# Editing a two-helix minibinder against an RNA methyltransferase

The target is an RNA methyltransferase from Chromatiaceae, possibly a single domain of the full protein.

Target sequence: WTLVLDNINDPGNLGTIIRIADWYGIEHILCSPDTADCFNPKVIAAAKGSFLRVQLHYLPLVDVLSRSNQPVYGAYLGGDNVHQLSLNKAGGFIVLGNEANGISAELGQYVSRKITIPAFGNAESLNVGIAAAVICDNLLRLSCGAKTTEK

Its site spans several strands, bearing His28, Leu30, His57, Tyr58, Leu59 and Phe93, and a helix bearing Asp63, Val64 and Arg67. Loops contribute Glu27, Pro33, Asp37 and Phe39.

The 90-residue binder began as: SLEEQVELYEAVIETLEMFSLEILLLIFEYERVARRAEENGDEEEAEEARRILRELRRIARLLTRLIVVARRVLKKLKEELRRSRGGHHR

Modelled complex:
Amino acid sequence: WTLVLDNINDPGNLGTIIRIADWYGIEHILCSPDTADCFNPKVIAAAKGSFLRVQLHYLPLVDVLSRSNQPVYGAYLGGDNVHQLSLNKAGGFIVLGNEANGISAELGQYVSRKITIPAFGNAESLNVGIAAAVICDNLLRLSCGAKTTEK
Amino acid sequence: SLEEQVELYEAVIETLEMFSLEILLLIFEYERVARRAEENGDEEEAEEARRILRELRRIARLLTRLIVVARRVLKKLKEELRRSRGGHHR
């Protein structure tokens, strides 16, 4: 699994996402050029030791996704319920969008599966770091099931 | 000039980002090679792939640092250019 961050502006959110990636054994985070500076003291403070273990890359995201054959899961409000996905493969890209604007239209063209954390209450959105944790937990859980059932 | 410096930093950053892309693709390739070698019990091939991965990851970390530092400089140059022009619009 690889995380893809489309303009994550808040250093605190970036640091939280780095720690979540480390927790789930995700070695790579791909950042849009306008994503927060990973050497910002707030990022380092939030990520702690995970900062040393997770590799961040600043690069053109469209070029990565357009050249890959791996599934691209995008976190959207109107996507498939993340709790009920059927996965054929372990791994792929998990795209998280800007805190205010979501995933850009340019990057959204390469999303092969739109996914959603279903809301059971009235809150309009989740913090992107919390959303990353829920999505990572569910996709890794479903990947273990898929791997077990395949052989 | 400030304009020339902005253009230079934009070109340098674009080049570093494309190089970072190529290094990432090599990292993914050698991660696959290492996994296949481990699954096949070929320890010599697995160790060689892991050695190459260590060097590729080191290069990737350097590129991340260079890109981030270069973008800080570019941001400052753009602010200076805006100030040098700013007395004459809106």

All structures and binding effects here were computed, not measured, and may be mistaken. Each step edited the parent sequence, meaning the best design up to then, and was compared with it. Residues belong to the binder unless identified as the target's.

## The edges near the target's Glu27 and Pro33

Step 1, Glu31Leu/Arg57Ala, weakened the modelled interaction and was dropped. Glu31, on helix 1, had hydrogen-bonded to the target's His28. Arg57, on helix 2, had formed a salt bridge with the target's Glu27 and a backbone hydrogen bond with its Gln55. These links disappeared, as did the bridge from Glu22 to the target's Arg67. New packing by Ile27 and Ala60 apparently could not compensate.

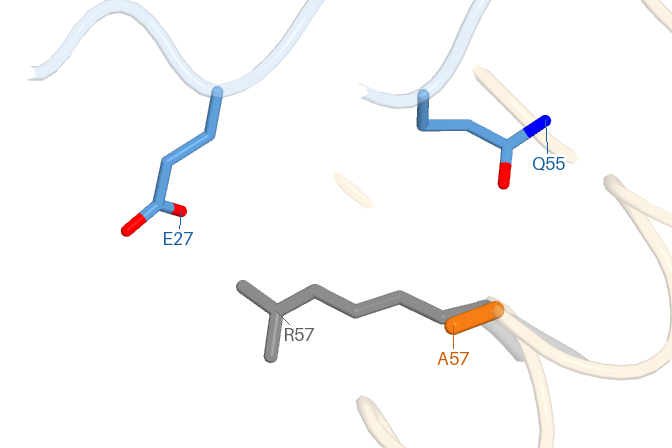
Arg57Ala beside the target's Glu27 and Gln55, with the old side chain gray, the new one orange and target residues blue. Here and below, any dashes link polar atoms that lie close in one sampled model; a bond that most other predictions lack is treated as absent in the text.

Step 2, Glu17Ala/Arg71Ser, left the modelled interaction about the same and was not kept. Both long side chains had rested on the target's Pro33. Ala17 reached only the target's Leu59, and Ser71 merely grazed the proline, suggesting that the original charged residues had added little there.

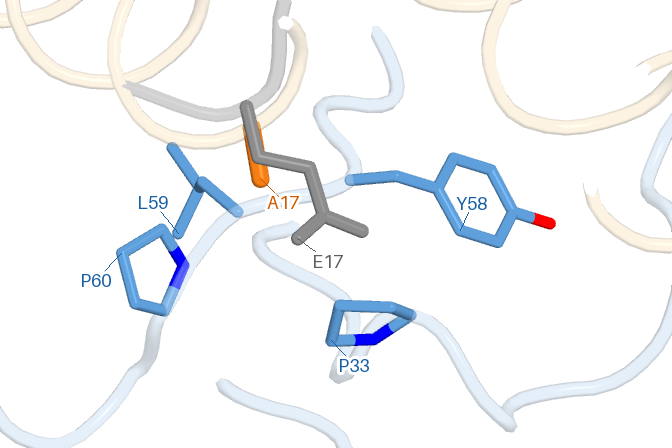
Glu17Ala with the target's Pro33, Tyr58, Leu59 and Pro60.

With Glu22Val/Phe28Tyr/Glu31Tyr/Arg57Lys in step 3, the modelled interaction became much weaker, and the parent sequence stayed. All four positions had touched the target, Phe28 by lying against its His28 and Phe93. The variant could not be placed reliably, so no new contacts were available to explain the loss.

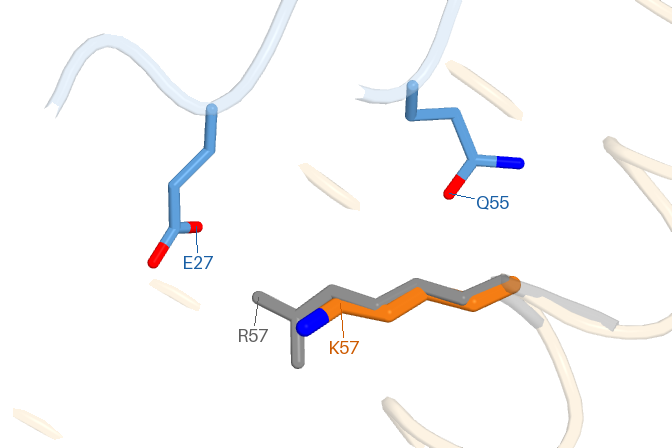
Arg57Lys, overlaid on the earlier design's pose, near the target's Glu27 and Gln55.

## Helix 1 and the target's central surface

Step 4, Glu17Met/Leu25Phe, strengthened the modelled interaction and became the parent sequence. Met17 kept the contacts with the target's Pro33 and Leu59 and added its Tyr58. Where Leu25 had only brushed the target's Arg67, Phe25 lay against both that residue and its Val64. A flexible nonpolar chain plausibly suits the first patch, while a broad ring can cover valine and the hydrocarbon stem of arginine. Arg71 also shifted to hydrogen-bond with the backbone of the target's Thr35. Neither edit was tested alone.

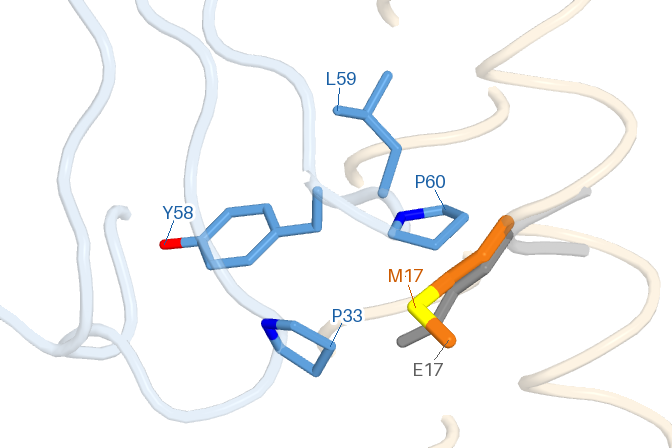
Glu17Met with the target's Pro33, Tyr58, Leu59 and Pro60.

Val6Ile/Ser20Thr/Leu62Val/Val69Ala, in step 5, made no clear difference to the modelled interaction and was set aside. Thr20 settled against the target's Leu59, which serine had only skimmed, but the extra packing brought no evident benefit. The other edited positions had no lasting contact with the target.

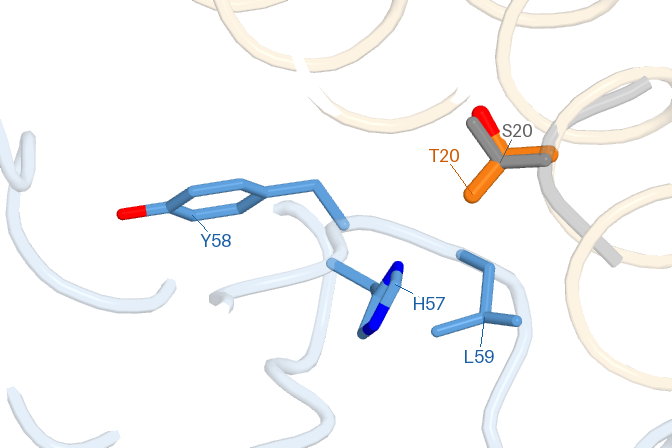
Ser20Thr beside the target's His57, Tyr58 and Leu59.

In step 6, Phe28Leu/Arg72Leu gave a weaker modelled interaction and was discarded. Leu28 lost the ring's contacts with the target's His28 and Phe93, and Leu72, on helix 2, could not form a salt bridge with its Asp37. Either the lost aromatic packing or the lost charge pair could have been responsible.

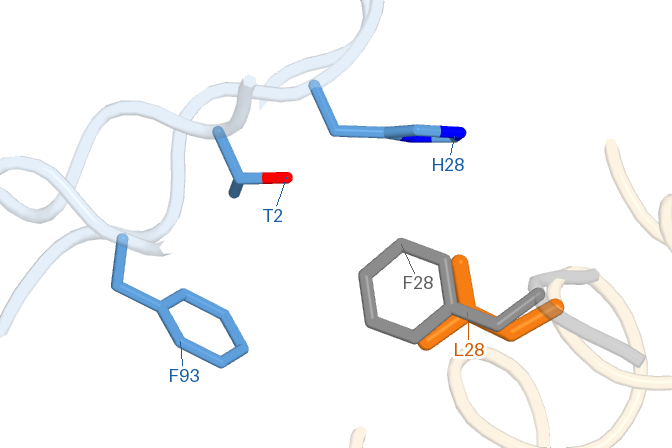
Phe28Leu near the target's Thr2, His28 and Phe93.

Step 7 introduced Phe25Ile/Glu31Leu/Arg32Lys/Arg65Tyr, and the modelled interaction weakened, leaving the parent sequence in place. Ile25 no longer reached the target's Val64 and hardly met its Arg67, while Leu31 gave up the hydrogen bond to its His28. These seemed the likelier causes, since Tyr65 lay on the target's Phe39 as arginine had, and position 32 stayed out of contact.

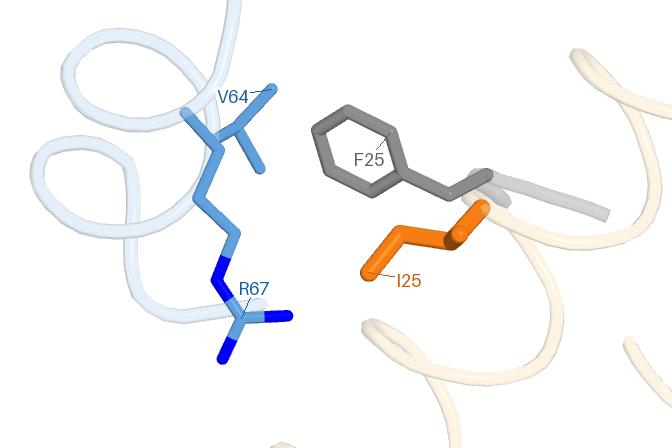
Phe25Ile with the target's Val64 and Arg67.

## Both helices against the target's strands and loops

Step 8, Met17Val/Glu22Phe/Arg61Trp/Arg72Lys, weakened the modelled interaction and was not carried forward. Trp61 spread across the target's Phe39, Phe51, Gln55 and Leu56, far beyond the light touch of arginine, and Lys72 preserved the bridge to its Asp37. However, Val17 traded methionine's patch for the target's Pro60, Phe22 lost the bridge to its Arg67, and Arg71 lost its hydrogen bonds to the target's backbone. A large new contact did not guarantee a net gain.

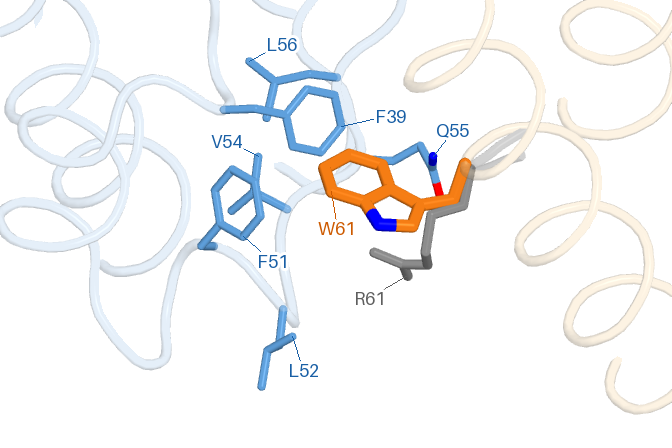
Arg61Trp among the target's Phe39, Phe51, Leu52, Val54, Gln55 and Leu56.

After Leu24Ile/Phe25Val/Thr64Ala/Leu81Ala in step 9, the modelled interaction was far weaker, and the variant was dropped. Ile24 remained on the target's strands but exchanged its Val64 for its His28, and Val25 lost contact altogether. Ala64 still touched the target's Tyr58 but lacked the hydroxyl that had bonded to the backbone of its Leu56. Position 81 lay outside the interface. Losing cover over the target's helix together with that hydrogen bond may explain the size of the drop.

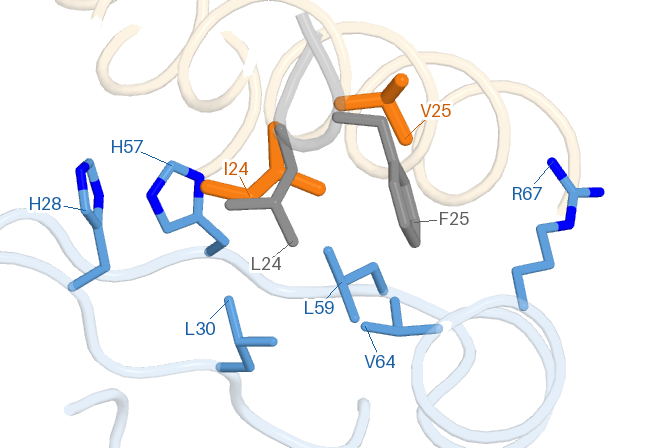
Leu24Ile/Phe25Val with the target's His28, Leu30, His57, Leu59, Val64 and Arg67.

## Around the target's Pro60, Asp63 and Arg67

Step 10, Met18Asn/Glu39Arg, hardly changed the modelled interaction, so the parent sequence stood. Met18 had only skirted the target's Pro60 and Asp63, and Asn18 just brushed the proline. The charge reversal at position 39 lay away from the target.

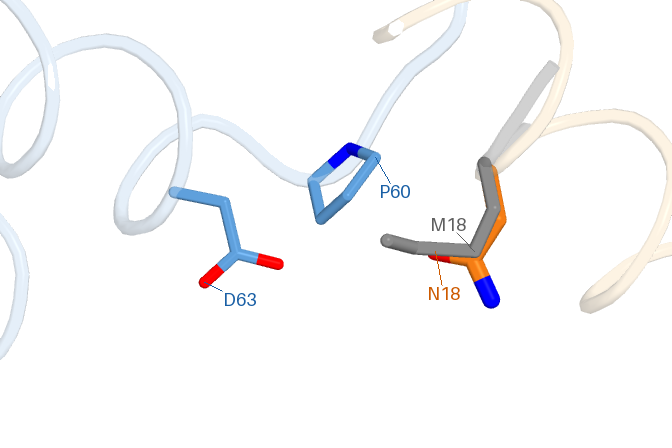
Met18Asn near the target's Pro60 and Asp63.

With Leu21Ser/Leu24Ile in step 11, the modelled interaction stayed roughly level, and neither edit was kept. Ser21 replaced packing on the target's Asp63 and Val64 with a hydrogen bond to the aspartate, and Ser20 gained one to the backbone of its Tyr58. Ile24 made the same contacts as in step 9. Its tolerance here pointed to the other edits in that step, although the new hydrogen bonds could have masked a cost.

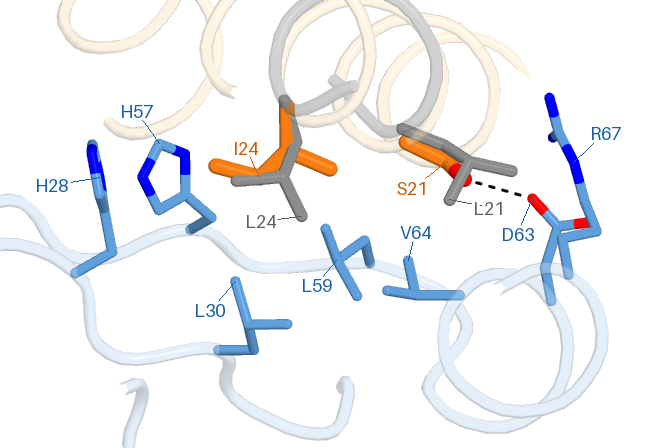
Leu21Ser/Leu24Ile with the target's His28, Leu30, His57, Leu59, Asp63, Val64 and Arg67.

Glu22Asp/Ala60Gly, in step 12, had little effect on the modelled interaction and was left behind. The shorter Asp22 lost the salt bridge to the target's Arg67, while Gly60, like alanine, only grazed its Gln55. The bridge thus looked dispensable, as exposed charge pairs competing with water often are, though Arg57 renewed its contact with the target's Gln55 and may have compensated.

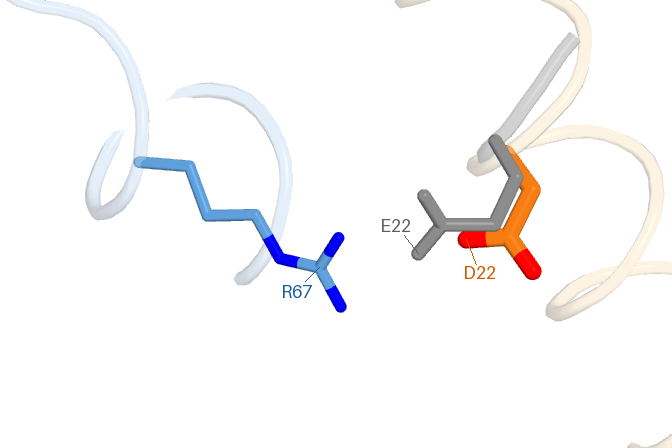
Glu22Asp beside the target's Arg67.

Step 13, Phe25Ala/Arg32Gln/Arg61Lys/Val68Tyr, produced a weaker modelled interaction and was rejected. Ala25 no longer touched the target's helix. On helix 2, Val68 had sat against the target's Phe39 and Tyr58; the bulkier tyrosine met its Asp37 and Phe39 instead, and Arg72 lost its bridge to that aspartate, perhaps through crowding. Contacts at positions 32 and 61 were unchanged.

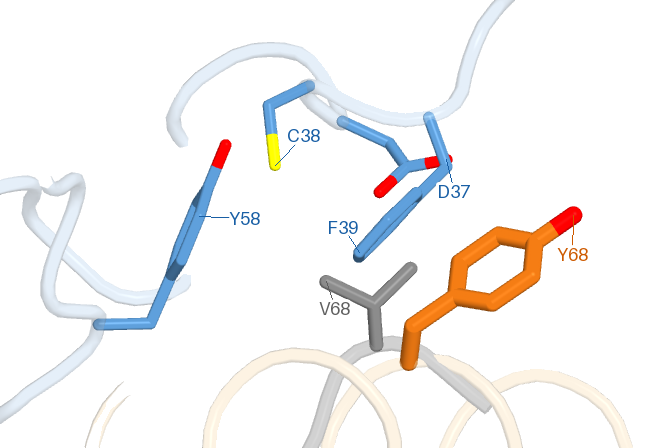
Val68Tyr with the target's Asp37, Cys38, Phe39 and Tyr58.

In step 14, Met18His/Arg35Glu left the modelled interaction much as it was and was not adopted. His18 skimmed the target's Pro60 and Asp63 just as methionine had, and position 35 made no sustained contact. Position 18 again seemed too peripheral for its chemistry to matter.

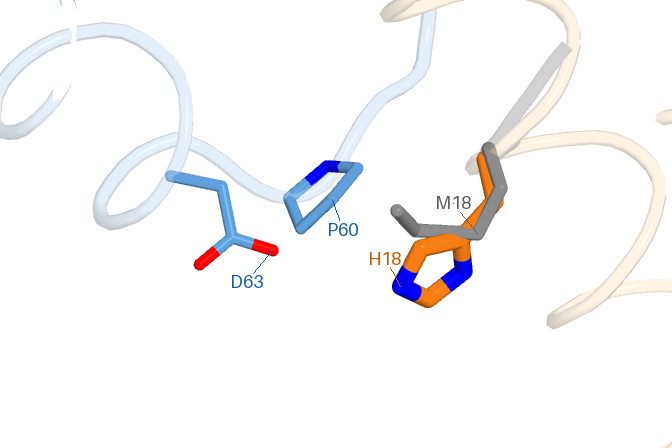
Met18His near the target's Pro60 and Asp63.

## Helix 2 and the rim of the site

Step 15, Glu48Arg/Leu62Thr/Arg71Ile/Arg90Gln, strengthened the modelled interaction and became the parent sequence. Only position 71 touched the target. Arginine had hydrogen-bonded to the backbone of the target's Pro33 and Thr35, whereas isoleucine packed against the proline itself. Val68 also gained contact with the target's Asp37, while Ile67 left its Tyr58. A compact hydrophobic group may fit the proline ring at less cost than immobilizing and dehydrating an arginine, but the three distant edits could also have contributed.

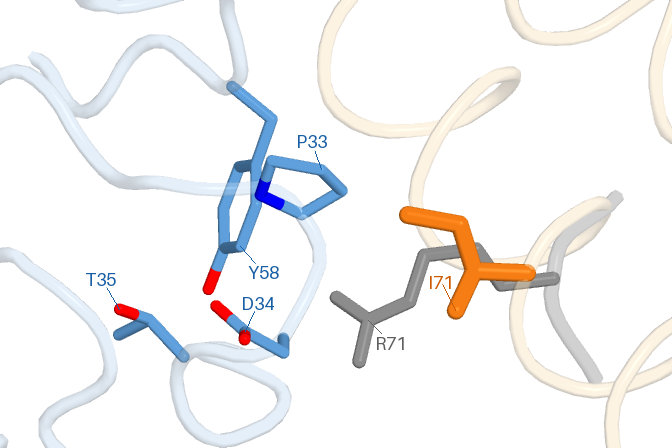
Arg71Ile with the target's Pro33, Asp34, Thr35 and Tyr58.

Step 16 brought Glu22His/Glu31Lys/Arg57Lys/Ala60Leu, and the modelled interaction weakened sharply, so the parent sequence remained. Locally, much looked favorable: Lys31 turned a like-charge encounter with the target's Glu27 into a salt bridge and still bonded to its His28, Lys57 also paired with that glutamate, and Leu60 packed on its His57. But His22 lost the bridge to the target's Arg67, Leu21 left its Asp63, and both Leu24 and Phe25 left its Val64. The edits may have tilted the binder away from the target's helix.

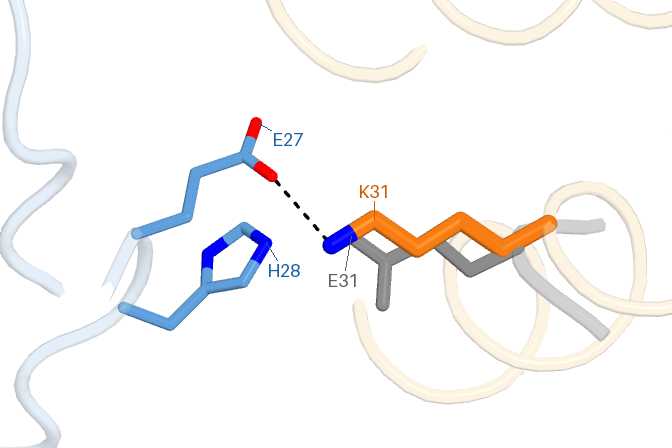
Glu31Lys beside the target's Glu27 and His28.

Ala70Asn/Lys76Arg, in step 17, left the modelled interaction essentially unchanged and was not retained. Neither helix 2 position held a contact with the target before or after.

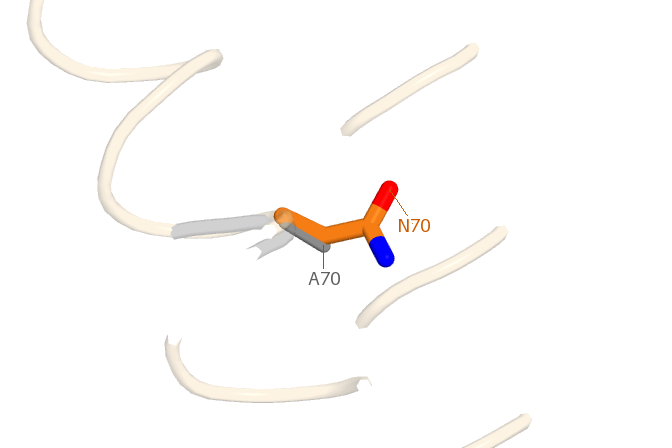
Ala70Asn, with no target residue close enough to be drawn.

In step 18, Glu44Ala/Ala60Gly gave a modelled interaction of similar strength and was also set aside. Position 44 lay off the interface, and removing the methyl group at position 60 cost only a faint touch on the target's His57, as in step 12.

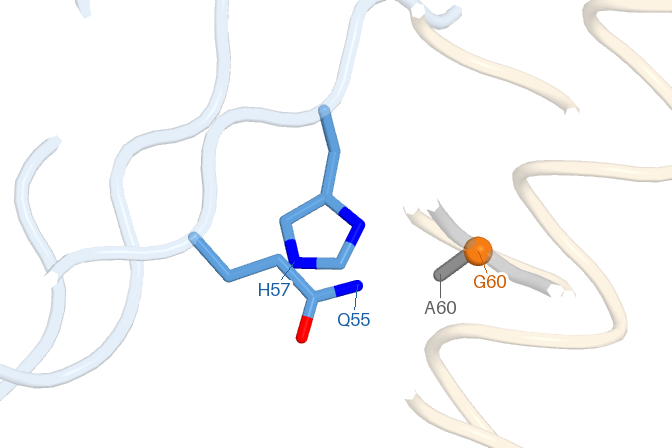
Ala60Gly near the target's Gln55 and His57.

## What this target wants from a binder

The best design came from step 15 and carried Glu17Met/Leu25Phe/Glu48Arg/Leu62Thr/Arg71Ile/Arg90Gln. Its modelled interaction was much stronger than that of the starting design, and its interface was predicted with confidence.

Final sequence: SLEEQVELYEAVIETLMMFSLEILFLIFEYERVARRAEENGDEEEAERARRILRELRRIARTLTRLIVVAIRVLKKLKEELRRSRGGHHQ

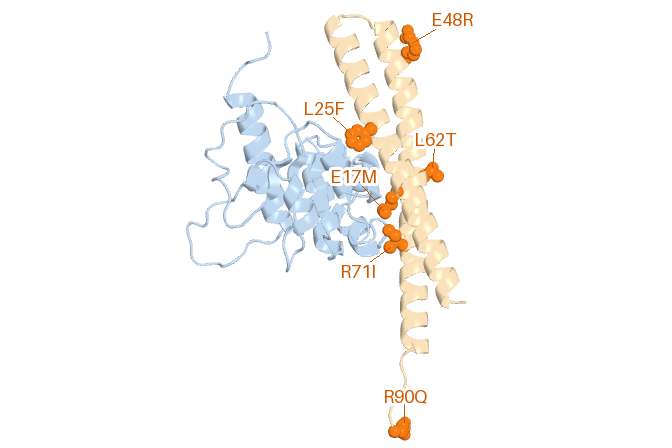
The final complex, with the target pale blue, the binder pale orange and side chains that differ from the start as orange spheres.

The predictions favor nonpolar coverage along helix 1: a long, flexible residue at 17 for the target's Pro33, Tyr58 and Leu59, an aliphatic one at 24 for its Leu30 and His57, and phenylalanines at 25, over its Val64 and Arg67, and at 28, against its His28. Every variant with a smaller residue at 25 than phenylalanine fared worse once that ring was in place. On helix 2, they favor compact hydrophobic residues at 68, against the target's Phe39 and Tyr58, and at 71, against its Pro33.

They also favor keeping the polar links: Glu31 to the target's His28, Arg57 to its Glu27 and Gln55, Thr64 to the backbone of its Leu56, and a positive charge at 72 for its Asp37. Positions 18, 21 and 22 tolerated some change, and position 60 accepted glycine. Because edits always came in groups, these preferences remain inferences. The changes to avoid are shrinking the aromatic residues, adding bulk at 68, and gaining contacts at the rim while giving up the packing around the target's Val64.